Client: What surface does my minibinder cover on its target, the ferric uptake regulation protein of Acinetobacter?

Target: MESNNLEEVVLNILKKAKMRATLPRIHVVQTLIEADKEITAYEIERKVAQKNSKNVYISTIYSSLRALEMAGVIQRFKIGDQQAYYSIKKQNGSIRLYCEECEKTYLLDNDNIEKDILDISKTRNISIKSFSVFIQIKCEECMEKKQN

Starting binder: EETITIRLRNGGRLTIIIDDDGDVTIVLKIGRVEISIDYEADTRIAIIFIEEDGKPIRIYEIELKN

Computed backbone of the complex, before any changes:
Amino acid sequence: MESNNLEEVVLNILKKAKMRATLPRIHVVQTLIEADKEITAYEIERKVAQKNSKNVYISTIYSSLRALEMAGVIQRFKIGDQQAYYSIKKQNGSIRLYCEECEKTYLLDNDNIEKDILDISKTRNISIKSFSVFIQIKCEECMEKKQN
Amino acid sequence: EETITIRLRNGGRLTIIIDDDGDVTIVLKIGRVEISIDYEADTRIAIIFIEEDGKPIRIYEIELKN
């Protein structure tokens, strides 16, 4: 994705969220869009540092993530005491699988589960703004290692 | 944006960065320990991050009211 087009998309996202467009916020959102998956704050810091000659501090990354989460631009999820993961907040929401052994995440594209969640609004007179589902698994690779 | 760097008697380094919007970054590095603090004026939240030898020890989130 060309940087000029992505930067314009990010600036529009921040404007719609009524957020100040600080450089750290711009870089964090760009990084999350490019990743197109959940990643940790350290992964974000590393990717931002690769693109920016100015020093970036992890505390600044966390501050930007907190502000973006409060404004509804990104979503955060955490399982137990492990590091939190972040992604762009999607209109319909997301369903992810998390392998406890290798700590990898996978996007689950399952229309039936998503439909059932959204259908809750039809029976309860509520409006679902978003959702995030996280399913803990043991992935196929880890299952194969145990068999050896 | 204003940056102040102070070298401490124990060999540590203190860096303070204040921008025009009132955001503040403070980094204290002494030996193996680094403490970084980032305050954003629009959220009024300060993040405090403590590392030793590049490994995270603690993170605090403090909301400043008023």

Consultant: The binder lays its strands across the target's helix running from I58 to M70. Nearby, the target offers tyrosines Y42 and Y57 and positively charged R20 and R25. All structures and outcomes here come from computation, not experiment.

Client: If the E1Q/D42M variant were made, would it lose grip on the target?

Consultant: Yes, its predicted grip would loosen greatly. The binder's loop residue E1 forms a salt bridge with the target's K54, and D42, in another loop, bridges to R20 and R25. With both charges removed, no reliable bound arrangement emerges, though this round cannot separate the swaps. The starting design remains our baseline.

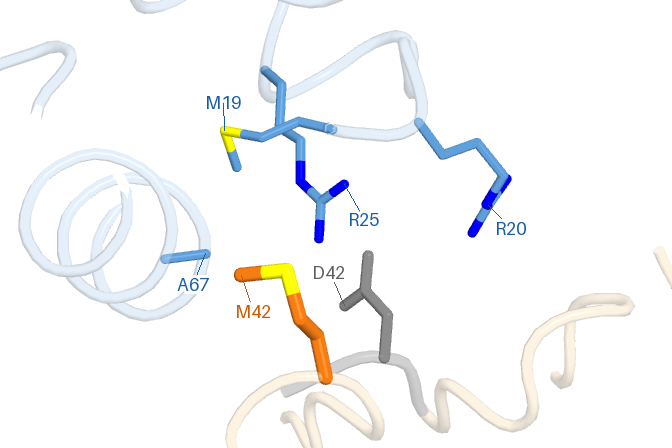
D42M is shown near the target's R20 and R25, with the old side chain gray, the new one orange and target residues blue. Each close-up shows one of several predicted models, with close polar atoms joined by dashes; a bond that most other predictions lack is treated as absent in the text.

Client: With T5R/E40D, does the binder become less sticky?

Consultant: No, it is predicted to become stickier, and this is the new baseline. Position 5, on strand 1, makes no lasting contact either way. On strand 4, the shorter D40 keeps the salt bridge to the target's R25 but stops resting against S63, which also loses a backbone hydrogen bond with the binder's D38. Meanwhile, the binder's D42 and T43 settle against the target's R20 and M70, respectively, suggesting a closer local fit.

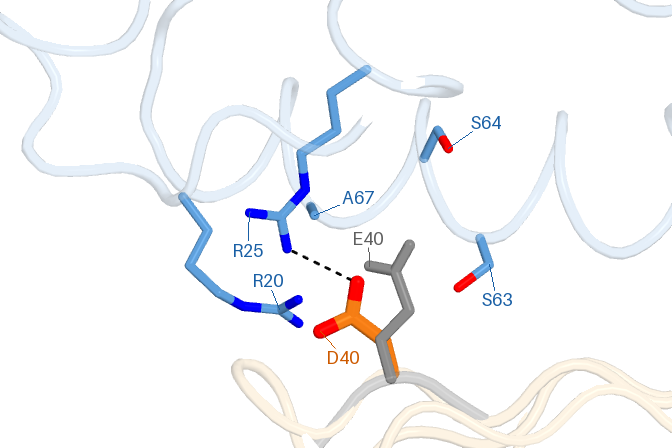
E40D is shown with the target's R20, R25 and S63.

Client: Would E51V/E61T be preferred over the baseline?

Consultant: No, the baseline is expected to bind far better. Valine on strand 5 cannot keep E51's hydrogen bond to the target's Y42, and threonine on strand 6 gives up E61's salt bridge and packing with the target's R66. The binder's F49 and I59 also lose their packing against the target's Y42 and Y62. Either swap could be responsible.

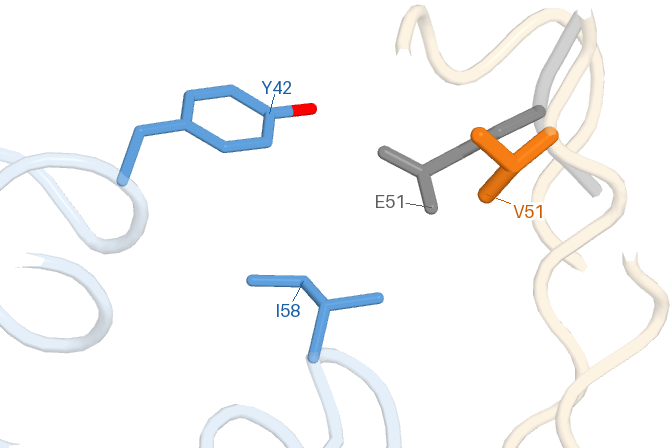
E51V is shown with the target's Y42 and I58.

Client: Good or bad for binding: D42Y?

Consultant: Very bad, by prediction. D42 lies against the target's R20 and pairs with both R20 and R25. Tyrosine is bulky and neutral, and the variant has no dependable placement on the target, probably because those arginines need a negative partner.

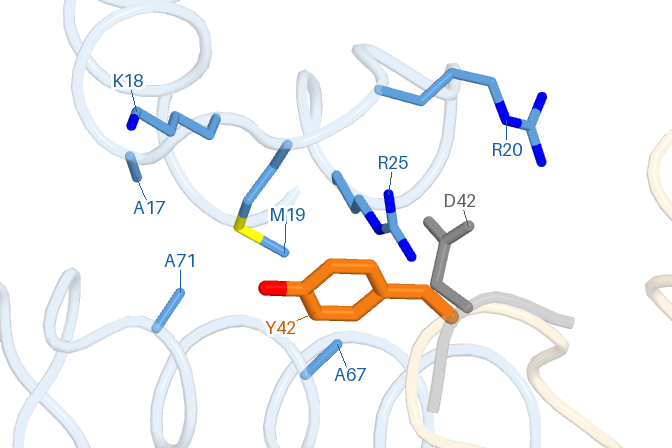
D42Y is shown with the target's R20, R25 and neighbors.

Client: Would S36N loosen the binder's grip?

Consultant: Yes, its modelled grip loosens. On strand 4, serine hydrogen-bonds to the target's S59, whereas asparagine only grazes S59 and Y57. Both side chains are polar, so the small hydroxyl presumably has the more suitable reach.

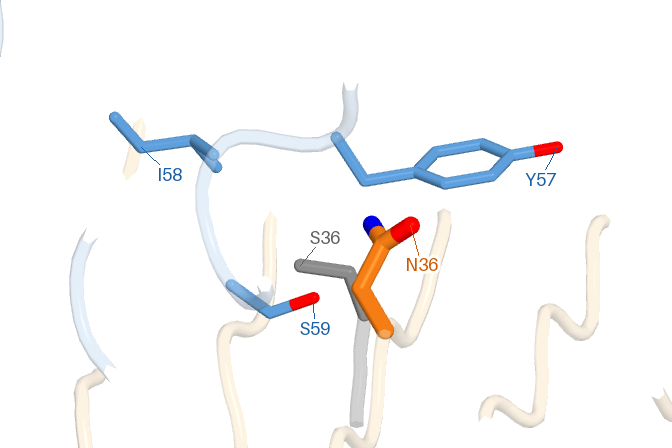
S36N is shown with the target's Y57 and S59.

Client: Does F49K/E61R make the binder less sticky?

Consultant: Yes, far less sticky in the prediction, with no trustworthy bound structure. On strand 5, F49 nestles among the target's Y42, I58 and Y62, while the binder's E61 pairs with the target's R66. Putting a charge in that largely nonpolar patch could hurt, as could facing arginine with arginine.

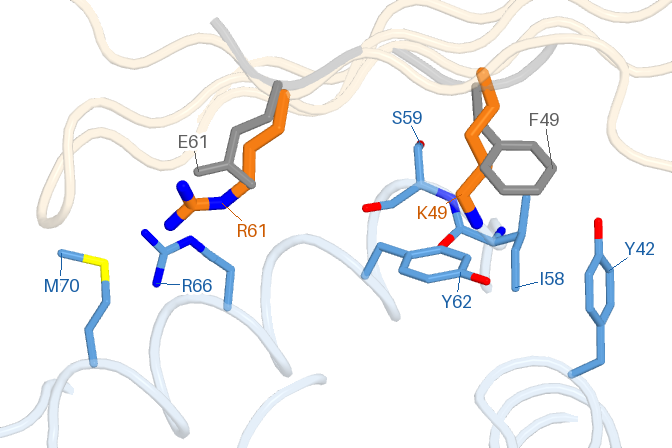
F49K/E61R is laid onto the earlier design's pose, beside the target's Y42, I58, Y62 and R66.

Client: Would D23E/T25V engage the target better than the baseline?

Consultant: No, neither is predicted to bind better, so the baseline stays. On strand 3, valine rests against the target's Y57 just as the similarly shaped threonine does. Position 23 loses its salt bridge to the target's R20, and the binder's D42 stops packing there. A bridge gained between the binder's E1 and the target's K54 may compensate.

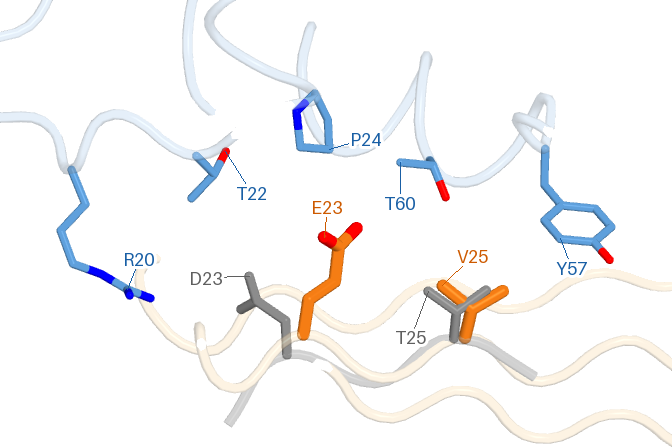
D23E/T25V is shown with the target's R20, P24, Y57 and T60.

Client: Is E34I/D40E good or bad for binding?

Consultant: Bad, as computed. E34, on strand 4, only brushes the target's Y57, and isoleucine makes no steady contact. Restoring E40 keeps the bridge to the target's R25 and regains contact with S63, but the binder again loses the packing of D42 and T43 against the target's R20 and M70. That mirrors the second round and suggests the shorter acid fits better, though neither round isolates it.

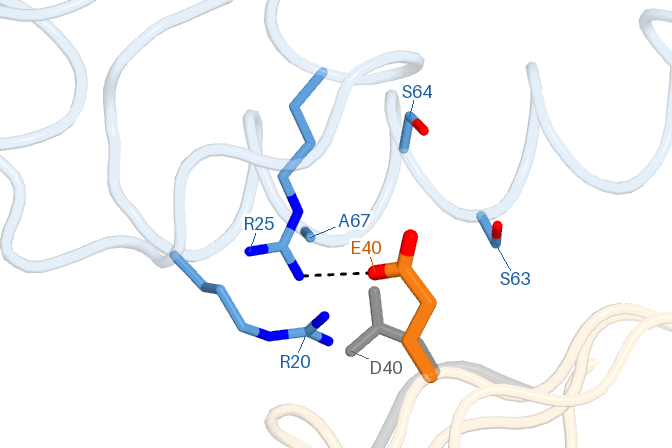
D40E is shown with the target's R20, R25 and S63.

Client: If the F49H variant were made, would it lose grip?

Consultant: No, its predicted grip would tighten, and it becomes the baseline. Histidine keeps a flat ring against the target's Y42, I58 and Y62 and adds a hydrogen bond to Y42, while the binder's E51 loses its own bond to that tyrosine. The benefit plausibly comes from one side chain supplying both packing and a polar partner.

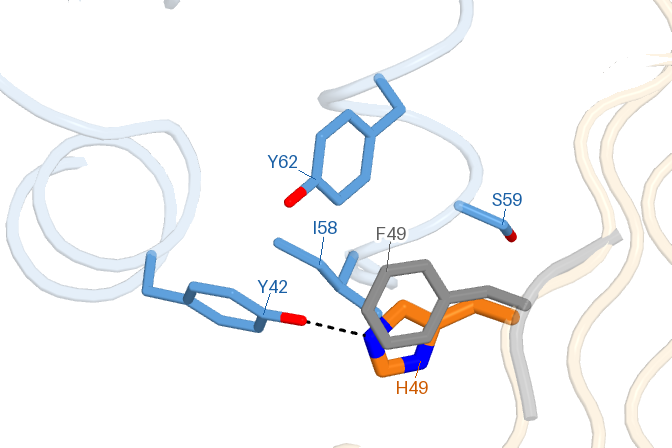
F49H is shown with the target's Y42, I58 and Y62.

Client: With D38S, does the binder become less sticky?

Consultant: No, it is modelled as about equally sticky, so D38 stays. From strand 4, aspartate sits against the target's S59, T60 and S63, hydrogen-bonding to the latter two. Serine bonds to S59 and T60 instead, including T60's backbone. Hydrogen bonding seems to matter more here than charge.

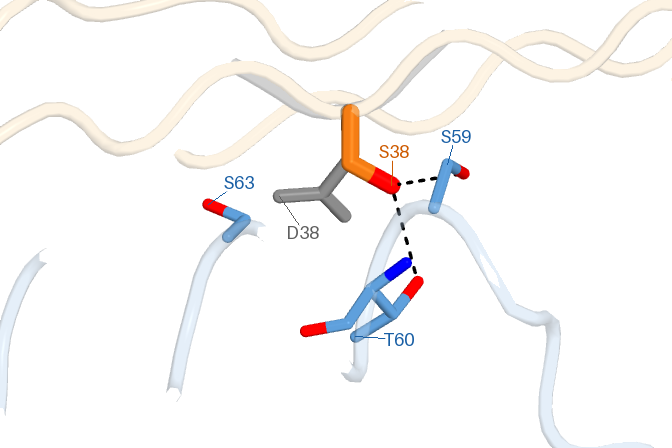
D38S is shown with the target's S59, T60 and S63.

Client: Would V27Y/I59L be preferred over the baseline?

Consultant: Yes, it is predicted to bind better, and both swaps carry forward. Position 27, on strand 3, still leans on the target's Y57, and position 59, on strand 6, on its Y62. A broader ring or a differently branched chain might fit those tyrosines better, but the unchanged partners leave the gain unexplained.

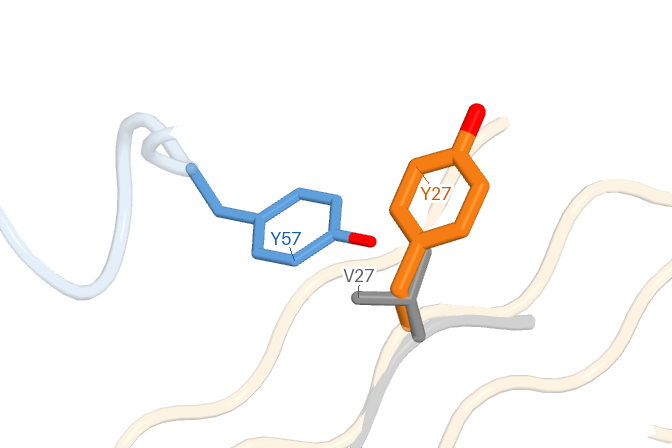
V27Y is shown with the target's Y57.

Client: Good or bad for binding: I47N?

Consultant: Bad, by a large predicted margin. I47, on strand 5, covers the target's S59, Y62 and S63. Asparagine keeps only the packing with Y62. It adds a hydrogen bond to S63, and the binder's D38 regains a backbone bond there, but these apparently cannot replace a snug hydrophobic side chain.

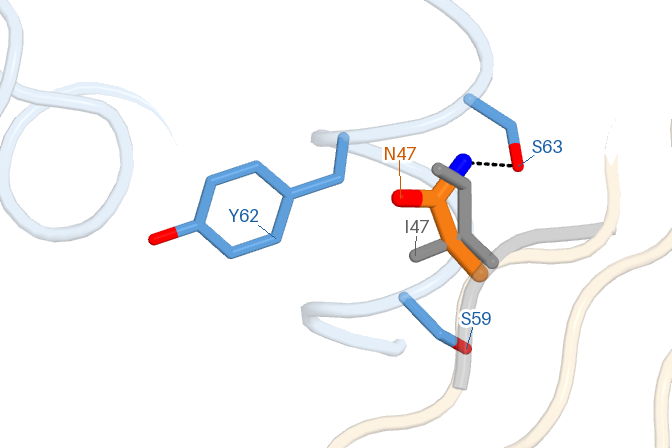
I47N is shown with the target's S59, Y62 and S63.

Client: Would the D42E/E51T variant lose grip?

Consultant: No, its expected grip stays about the same, and the baseline stands. Glutamate at 42 preserves both salt bridges to the target's R20 and R25, along with the packing on R20, so the loop seems to tolerate a longer acid. E51 now only skims the target's I58, leaving little contact for threonine to forfeit.

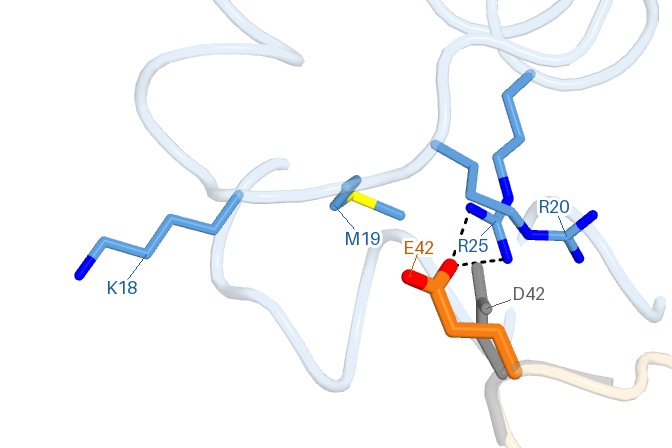
D42E is shown with the target's R20 and R25.

Client: Does D42F leave the binder less sticky?

Consultant: Yes, much less sticky, according to the prediction. Phenylalanine loses both salt bridges and the packing against the target's R20, and scarcely reaches R25. Aromatic rings can stack on arginine, but here that appears a poor substitute for a carboxylate.

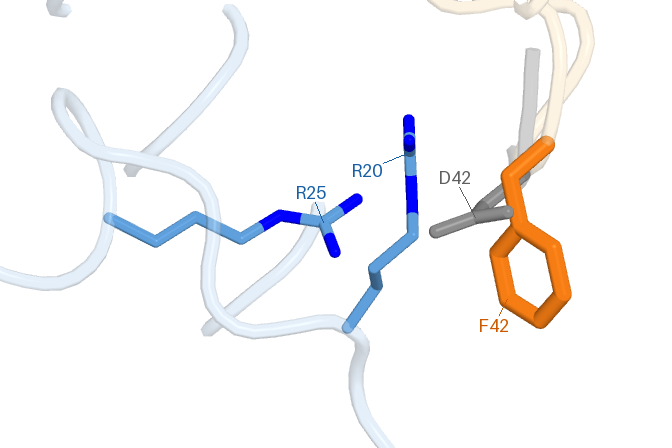
D42F is shown with the target's R20 and R25.

Client: Would D38L be preferred for engaging the target?

Consultant: No, the baseline's computed binding is far better. Leucine still lies against the target's S59, T60 and S63, but its side chain cannot hydrogen-bond. Since neutral serine is tolerated, the likely cost is covering those hydroxyls without offering them a partner.

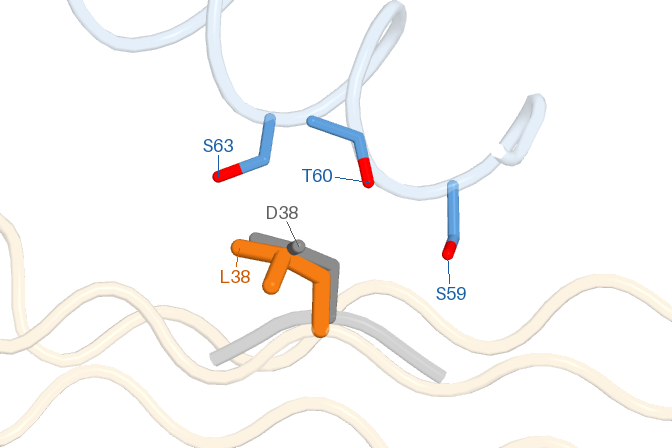
D38L is shown with the target's S59, T60 and S63.

Client: Is E51K/L59I good or bad for binding?

Consultant: It is predicted to be very bad. Lysine at 51 only brushes the target's I58, as glutamate does, and also grazes the target's E45. Isoleucine at 59 undoes an earlier swap but still meets the target's Y62. These small contact changes do not explain the drop, and neither swap can be blamed alone.

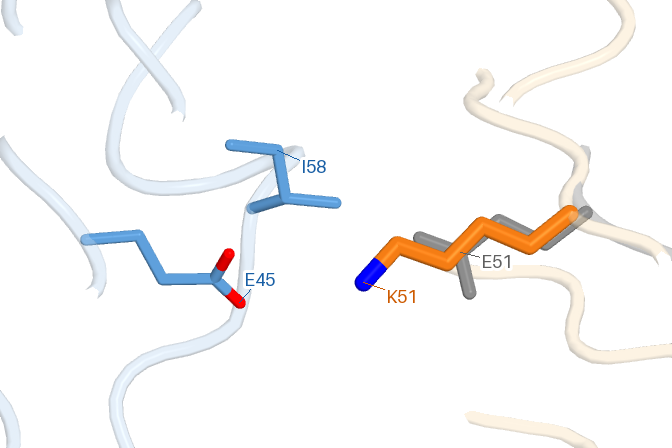
E51K is shown with the target's E45 and I58.

Client: Which design comes out best overall?

Consultant: The one carrying T5R/V27Y/E40D/F49H/I59L. It is predicted to bind far better than the start, with a confidently modelled interface.

Final binder: EETIRIRLRNGGRLTIIIDDDGDVTIYLKIGRVEISIDYDADTRIAIIHIEEDGKPIRLYEIELKN

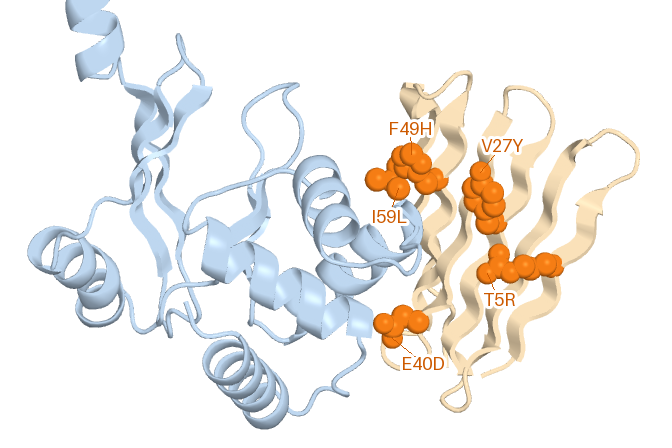
The whole final complex is shown with the target pale blue, the binder pale orange and side chains that differ from the start as orange spheres.

Client: What does this target want from a binder?

Consultant: The predictions favor acids facing its arginines. The binder's D21, D23 and D42 meet the target's R20, its D40 and D42 meet R25, and its E61 meets R66. Position 42 accepts either acid, position 40 seems to prefer aspartate, and the bridge from 23 looks dispensable.

Against the hydroxyls of the target's helix, they favor small hydrogen-bonding residues: serine at binder position 36, and aspartate or serine at 38. Beside these, they favor hydrophobic isoleucine at 47 and histidine at 49, whose ring both packs and hydrogen-bonds. The binder's Y27 and L59, supported only as a pair, cover the target's Y57 and Y62.

They argue against bulky neutral residues at 42, leucine at 38, and asparagine at 36 or 47. Lysine at 49, lysine or valine at 51, and losing the acid at 61 also look risky, although each appears only alongside another swap.